# Designing a nanobody against ribonuclease VapC

The target, bacterial ribonuclease VapC: MSAKLVFVDTSAWIEYLNKTSHPAVKEVEESLMLNTAVTCKIVLAELLQGAKSEKEVELIKDLPSVVKVLEESPVVWQDAGLLANRLRKHGKTISLIDCYLAVLAKENKAAILTLDKHFEVIGNYI

The starting nanobody, numbered sequentially like the target: QVQLQESGGGLVAAGGSLRLSCAASGNVDSIRRYGWYRQAPGKERELVASISSSGRTNYADSVKGRFTISRDNAKNTVYLAMASLKPEDTAVYYCAASAIIYLDFDEPPENIFDYWGQGTQVTVSS

The two are predicted to dock like this:
Amino acid sequence: MSAKLVFVDTSAWIEYLNKTSHPAVKEVEESLMLNTAVTCKIVLAELLQGAKSEKEVELIKDLPSVVKVLEESPVVWQDAGLLANRLRKHGKTISLIDCYLAVLAKENKAAILTLDKHFEVIGNYI
Amino acid sequence: QVQLQESGGGLVAAGGSLRLSCAASGNVDSIRRYGWYRQAPGKERELVASISSSGRTNYADSVKGRFTISRDNAKNTVYLAMASLKPEDTAVYYCAASAIIYLDFDEPPENIFDYWGQGTQVTVSS
Repeated sequence: MSAKLVFVDTSAWIEYLNKTSHPAVKEVEESLMLNTAVTCKIVLAELLQGAKSEKEVELIKDLPSVVKVLEESPVVWQDAGLLANRLRKHGKTISLIDCYLAVLAKENKAAILTLDKHFEVIGNYI
Repeated sequence: QVQLQESGGGLVAAGGSLRLSCAASGNVDSIRRYGWYRQAPGKERELVASISSSGRTNYADSVKGRFTISRDNAKNTVYLAMASLKPEDTAVYYCAASAIIYLDFDEPPENIFDYWGQGTQVTVSS
């Protein structure tokens, strides 16, 4: 079995693409070097939504050439909806998209690399 | 971008108690997890306790039931309350902080720490 897959979410990609001093940049770079970085179409779409320049758009469009874009099983959206429902019943307001990312990453046996605190909450209920 | 300063170390008799404090400054809003590590003479640095932004704690087996990690978000301070101290607890204690979340669904919580304090000495006399 190869090294652990690392699902890089939108927040971590933003730091990497902007070449910031945030510690996430090193972790993203390492996952790219090890060929373990993965992502998904929704994250790519969010990155494009937020892009501020044509250069950023071209960089994002090129990511699939070096990062595996995960495919989802037929039940991922159902499981994301159930997770969001369970979180709400425990008083936690977490977006359906974050729940989807967590379910997708778990289904693919990937760890999630993120700056978003919501994933710590998700980790307690998934 | 984050600075950590420990305090509260010192000399204490076996069976006694101490409370360590760690004040964070700088970009404290980026902090996602705190940890306490210790390093005894001639030994490798080891994790003692950690606490996430959601309040989830983790403890080394050697300190479970005797040590308590807590955080005060208003003061940007993390604490390690140490009770029933033993001579083998003698070490330099280091505060650590992480600005990333690494969520692995298949393994124990990841302990990636980006920032470190300079340490405070704890000495437990027999």

All structures and binding effects here are predictions from computer-generated interfaces, not measurements.

## The binder's loops and the target's charged residues

Is R32H+S52G+D104N tolerated in the starting binder without loss of affinity?

Prediction: No, affinity is lost. In CDR1, H32 still rests against target K117 but lacks arginine's hydrogen bond to the target L115 backbone. In CDR3, N104 reduces a salt bridge with target K4 to a hydrogen bond. Either loss could matter, while CDR2 position 52 only grazes the target. The starting design stays.

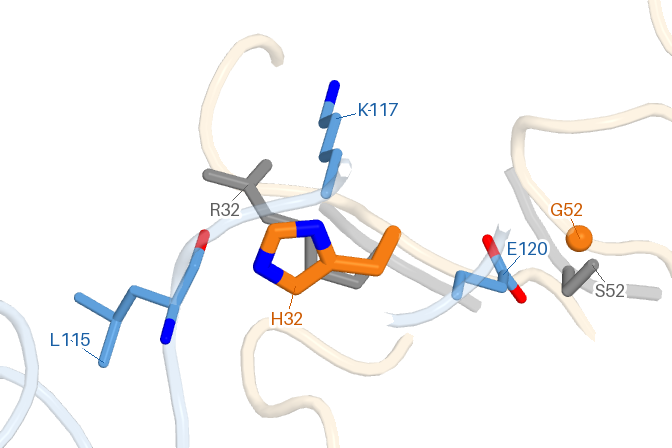
R32H and S52G near target L115, K117 and E120, with old side chains gray, new ones orange and target residues blue. In every panel, a dashed line is a polar contact in that particular model; the text goes by what most predictions agree on, which may be fewer bonds.

Weaker or stronger: the binder with I100V+I101V+Y102R+F113Y in CDR3?

Prediction: Stronger. R102 trades tyrosine's packing on target V6 and A111 for a salt bridge with target E27, and binder R32 gains one with target E120. Both valines preserve the isoleucines' contacts, including position 101's backbone hydrogen bond to target T114. Y113 makes no lasting contact. Charge pairing plausibly helps, though no mutation is tested alone. All four carry forward.

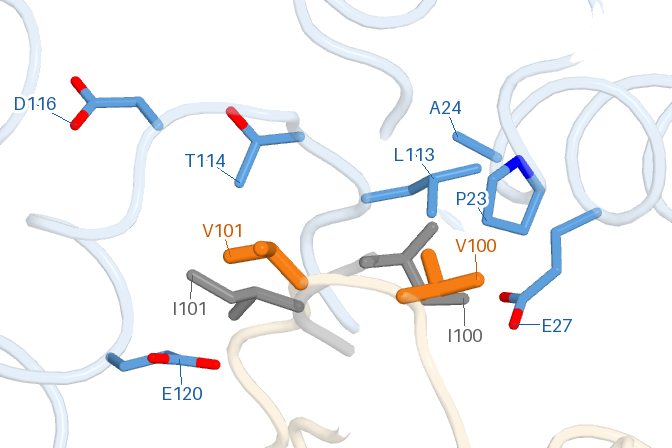
I101V and I100V beside target P23, A24, E27, T114 and E120.

## CDR3 position 102 and its surroundings

Would S54G+V100T+R102Y bind any differently from the best design so far?

Prediction: Yes, much more weakly. Y102 packs on target A111 but cannot form the salt bridge to target E27, and binder R32 loses its bridge too. New hydrogen bonds, from T100 to target E27 and from the G54 backbone in CDR2 to target N124, apparently fail to compensate.

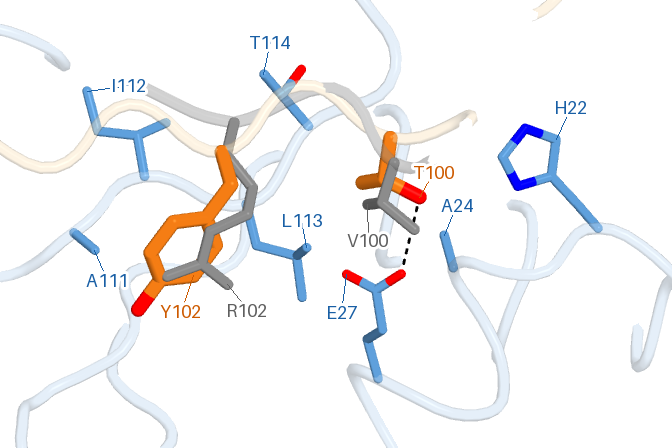
V100T and R102Y near target A24, E27, A111 and L113.

Can the binder take S54A+A99E+R102F+D106G without losing affinity?

Prediction: No, affinity falls sharply. F102 lies against target V6 and A111 instead of pairing with E27, and G106 gives up a salt bridge to target K4. These lost charge pairs may outweigh A54's new backbone hydrogen bond to target N124. E99 hardly reaches the target.

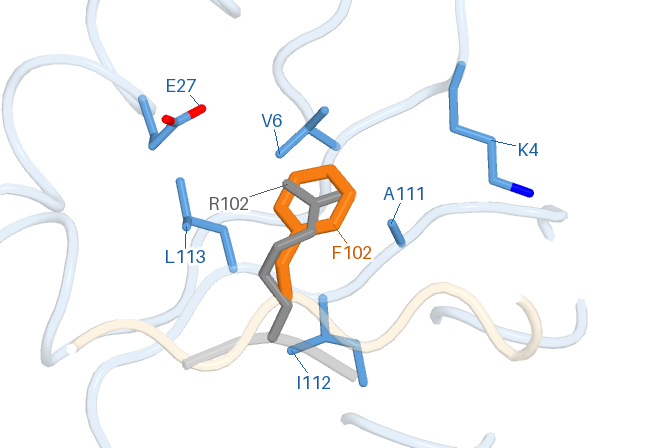
R102F among target K4, V6, E27 and A111.

Does R32G+R102E+N111T make the binder weaker or stronger?

Prediction: Far weaker, and no reliable bound structure emerges. The mutations remove the arginines paired with target E120 and E27, and E102 could repel the latter, although this is inferred from the earlier structure. Binder N111 only brushed target E30.

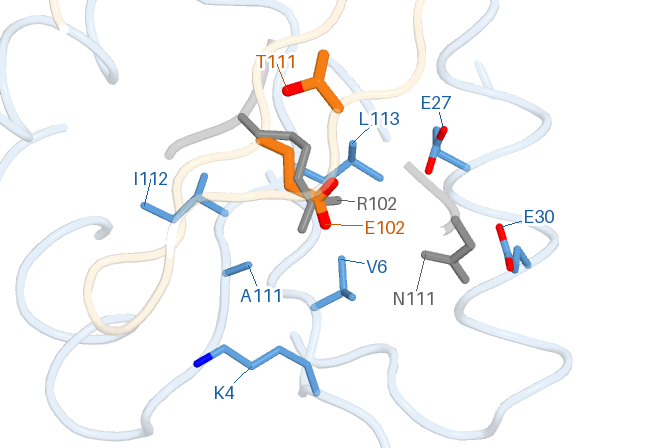
R102E and N111T near target K4, E27 and E30.

## The CDR3 strand and the patch around target E120

Would V101L+L103W+D104N+N111I change how well the binder holds the target?

Prediction: Yes, it binds far more weakly, with its placement uncertain. In the best design so far, V101 and L103 hydrogen-bond backbone to backbone with target T114 and I112, like a paired strand. Larger side chains, especially tryptophan against target F119 and I122, might disrupt that pairing. The two other positions had only marginal contact.

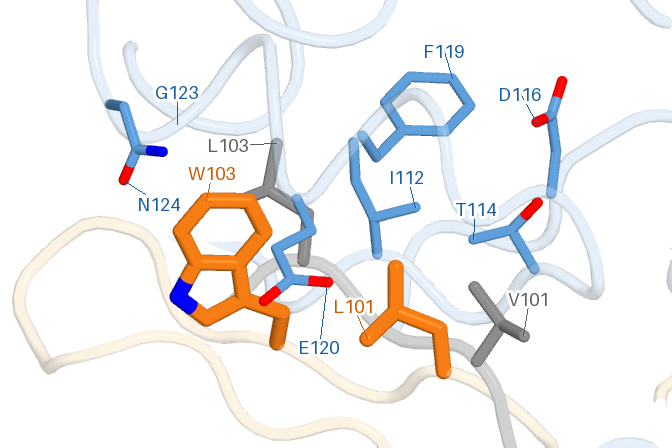
V101L and L103W beside target I112, T114, F119 and E120.

Is affinity preserved with R32Q+S53F+I112L?

Prediction: No, it drops steeply. Q32 hydrogen-bonds to the target L115 backbone but cannot keep the salt bridge to target E120. F53 replaces a hydrogen bond to that glutamate with packing on it and K117. An aromatic ring may suit this charged patch poorly, even though binder R33 now pairs with E120. Binder position 112 remains peripheral.

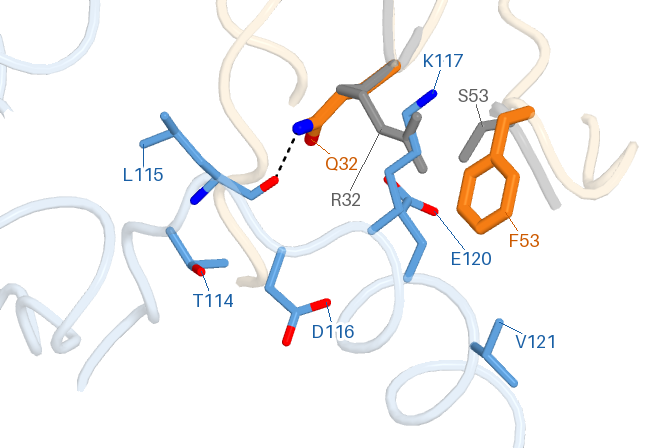
R32Q and S53F near target L115, K117 and E120, with the old binder laid onto the new pose.

Weaker or stronger: the binder carrying R32A+S54D+A99S?

Prediction: Much weaker. A32 loses the packing on target K117 and the salt bridge to target E120. D54 hydrogen-bonds to target N124 but puts a negative charge beside E120, so repulsion probably replaces attraction. S99 makes only glancing contact.

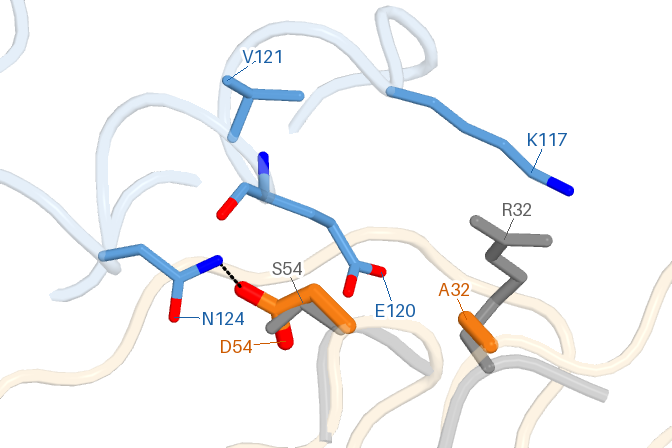
S54D and R32A near target K117, E120, V121 and N124.

## CDR3 between the target's helix and strands

Would A99G+V100I+V101I+R102L bind differently from the best design so far?

Prediction: Yes, far more weakly, and the complex cannot be modelled with confidence. Both isoleucines fitted in the starting design, which casts more suspicion on L102, unable to pair with target E27, or on added flexibility from G99.

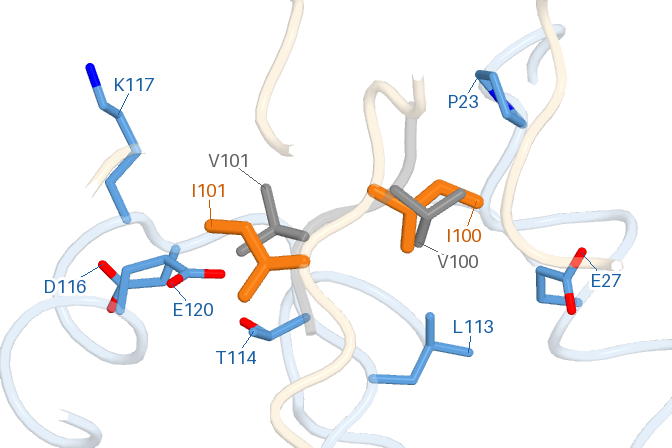
V101I and V100I near target P23, E27, L113 and T114.

Is V100T+R102Y+I112L tolerated with affinity intact?

Prediction: No, the loss is large. T100 again hydrogen-bonds to target E27 and leaves P23, while Y102 packs on target V6 and A111. The salt bridges from binder positions 32 and 102 vanish, although L112 now packs on target E27. This second setback with V100T+R102Y implicates the pair without separating its members.

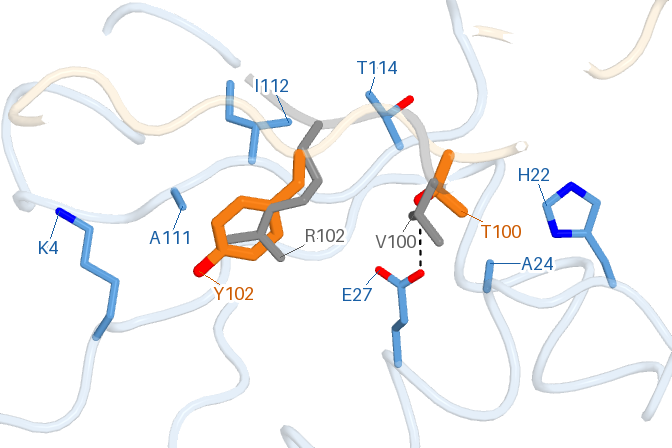
V100T and R102Y beside target A24, E27 and A111.

Is the binder with S54L+V100L+R102T weaker or stronger?

Prediction: Far weaker. The binder shifts, and L100 moves from the target helix bearing P23, A24 and E27 onto strand residues V6, A111 and L113. T102 loses the salt bridge, while L54 packs on target E120 and V121. Leucine may be the wrong shape for a site that accepts β-branched valine and isoleucine.

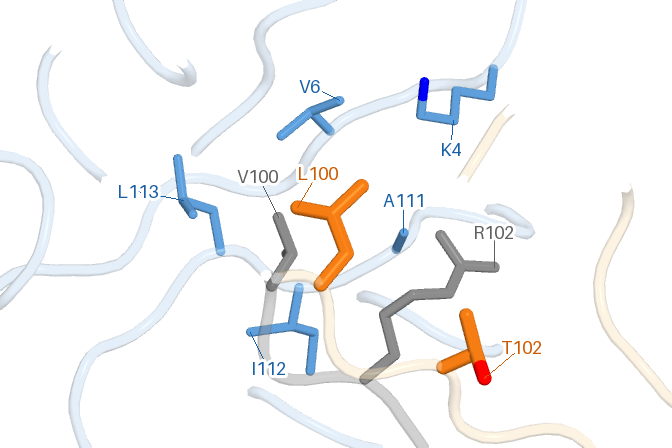
V100L and R102T near target V6, A111 and L113, with the old binder laid onto the new pose.

## CDR2 and the flanks of CDR3

Would S53Q+R56H+S98N+N111Q make any difference to binding?

Prediction: Yes, binding is much weaker, with no dependable placement of the binder. Previously, S53 hydrogen-bonded to target E120 and R56 lay against target G123 and N124, while binder positions 98 and 111 scarcely made contact. Disturbing CDR2 is a possible cause, but the contacts cannot settle it.

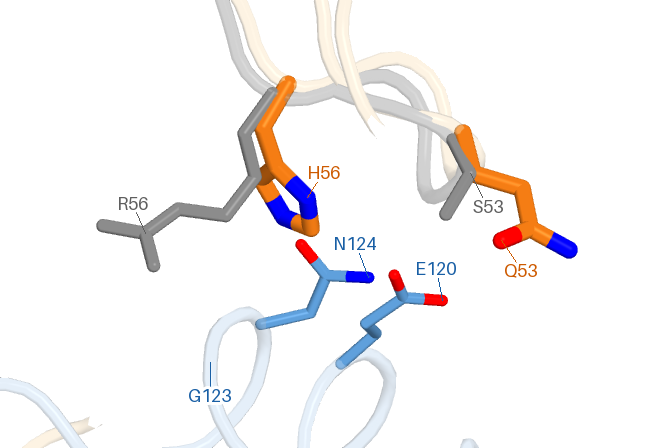
R56H and S53Q near target E120, G123 and N124, with the variant laid onto the earlier design's pose.

Does the binder tolerate S53N+S54A+N111G without loss of affinity?

Prediction: Yes, and affinity even improves. A54 keeps the packing on target E120 and adds a backbone hydrogen bond to target N124. N53 gives up serine's bond to E120, and G111 merely skims target K26. The new bond may help, though it also appeared in weaker variants. All three mutations carry forward.

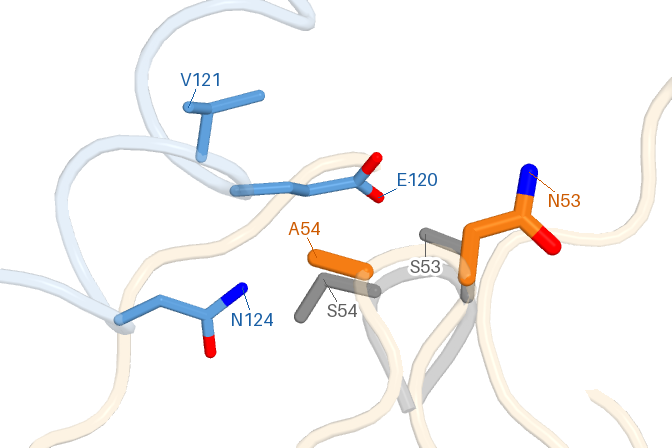
S54A and S53N beside target E120, V121 and N124.

Weaker or stronger: the binder with S52A+A99E+E107D+E110G?

Prediction: Stronger. E99 packs on target P23, which alanine only grazed, while the other mutated positions make little or no contact. Elsewhere, binder R33 gains a salt bridge with target E27 and V100 reaches target L113. Some contacts are lost too, so the explanation is incomplete. All four mutations join the best design so far.

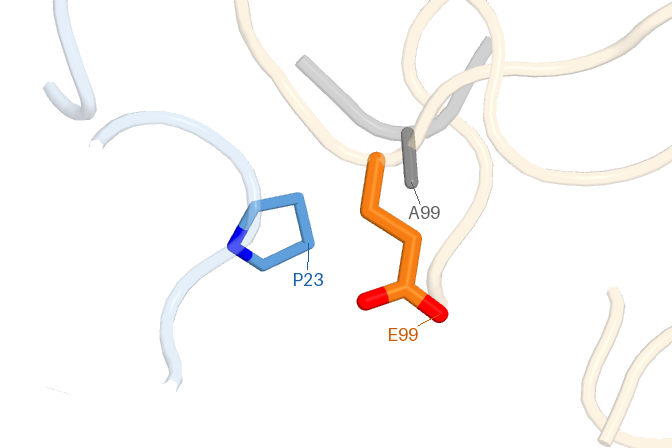
A99E beside target P23.

## CDR3's hydrophobic contacts and CDR1 position 33

Would R33Y+R56G+F105Y+P108G alter binding relative to the best design so far?

Prediction: Yes, it is far weaker. F105 nestled among target A102, A105, K106, I112 and I126, but Y105 retains only K106, suggesting that a hydroxyl suits this largely nonpolar pocket poorly. Y33 loses the salt bridge to target E27, and the glycines lose hydrogen bonds to target G123 and K4. Any of these could contribute.

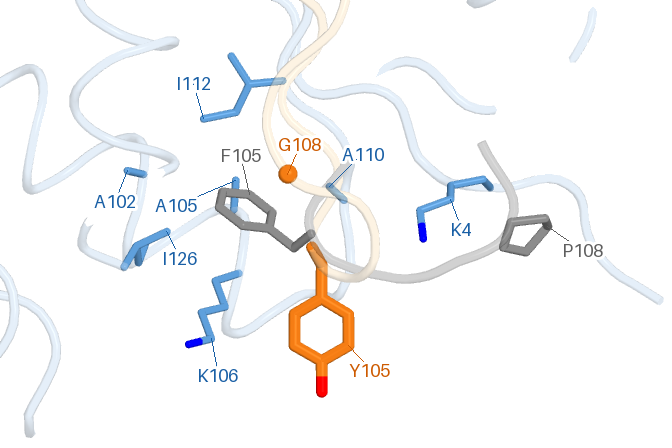
F105Y and P108G near target K4, A102, A105, K106, I112 and I126.

Is R33M+N53R+L103G+I112L accommodated without costing affinity?

Prediction: No, affinity falls greatly, and the binding arrangement is unresolved. M33 cannot form the salt bridge to target E27, and G103 removes a side chain that packed on target I112 and G123. Binder I112 had by now settled against target K26, E27 and E30, so reshaping it may also hurt. N53 had little contact to lose.

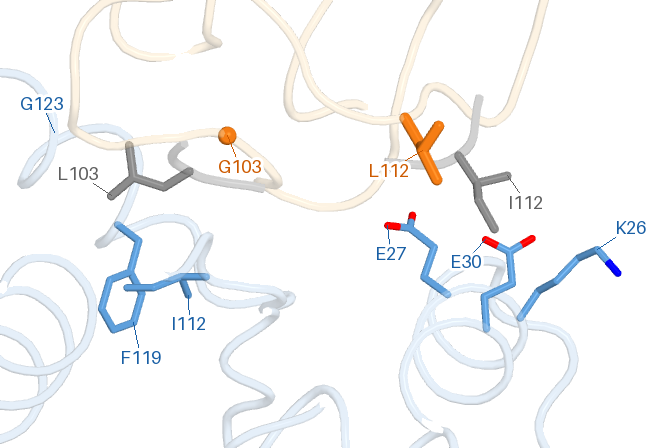
I112L and L103G near target K26, E27, E30, I112 and G123.

## The whole interface

The best design overall combines I100V+I101V+Y102R+F113Y, S53N+S54A+N111G and S52A+A99E+E107D+E110G. It is predicted to bind far better than the start, with a confidently modelled interface.

Its sequence: QVQLQESGGGLVAAGGSLRLSCAASGNVDSIRRYGWYRQAPGKERELVASIANAGRTNYADSVKGRFTISRDNAKNTVYLAMASLKPEDTAVYYCAASEVVRLDFDDPPGGIYDYWGQGTQVTVSS

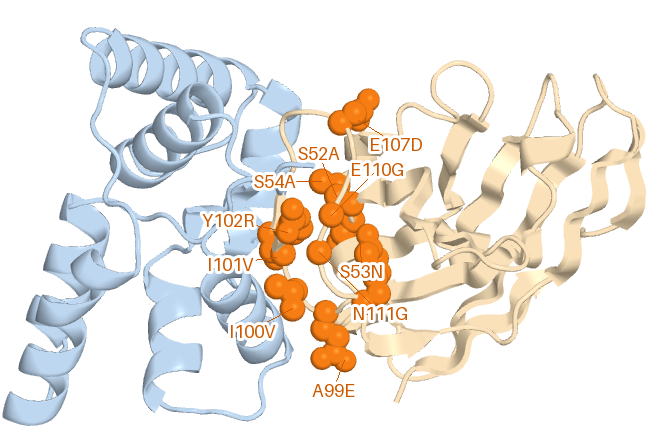
The final complex, with the target pale blue, the binder pale orange and side chains differing from the start as orange spheres.

The predictions favor a CDR3 whose backbone pairs with target T114 and I112 through binder positions 101 and 103. They favor compact hydrophobic side chains there and nearby: valine at 100 and 101, leucine at 103, phenylalanine at 105 in the nonpolar pocket, and isoleucine at 112 against the target's E27 helix.

Around this core, they favor binder R32 and R33 facing target E120 and E27, D104 pairing with target K4, and a small A54 alongside R56 near target G123 and N124. Every variant replacing binder R102 fares worse, although in the final model it sits near target K4 without its earlier salt bridge, leaving its role uncertain.

The changes to avoid are removing those arginines, placing an acid beside target E120, enlarging the strand-pairing residues and adding polarity at binder position 100 or 105. Because mutations always come in groups, each preference remains an inference.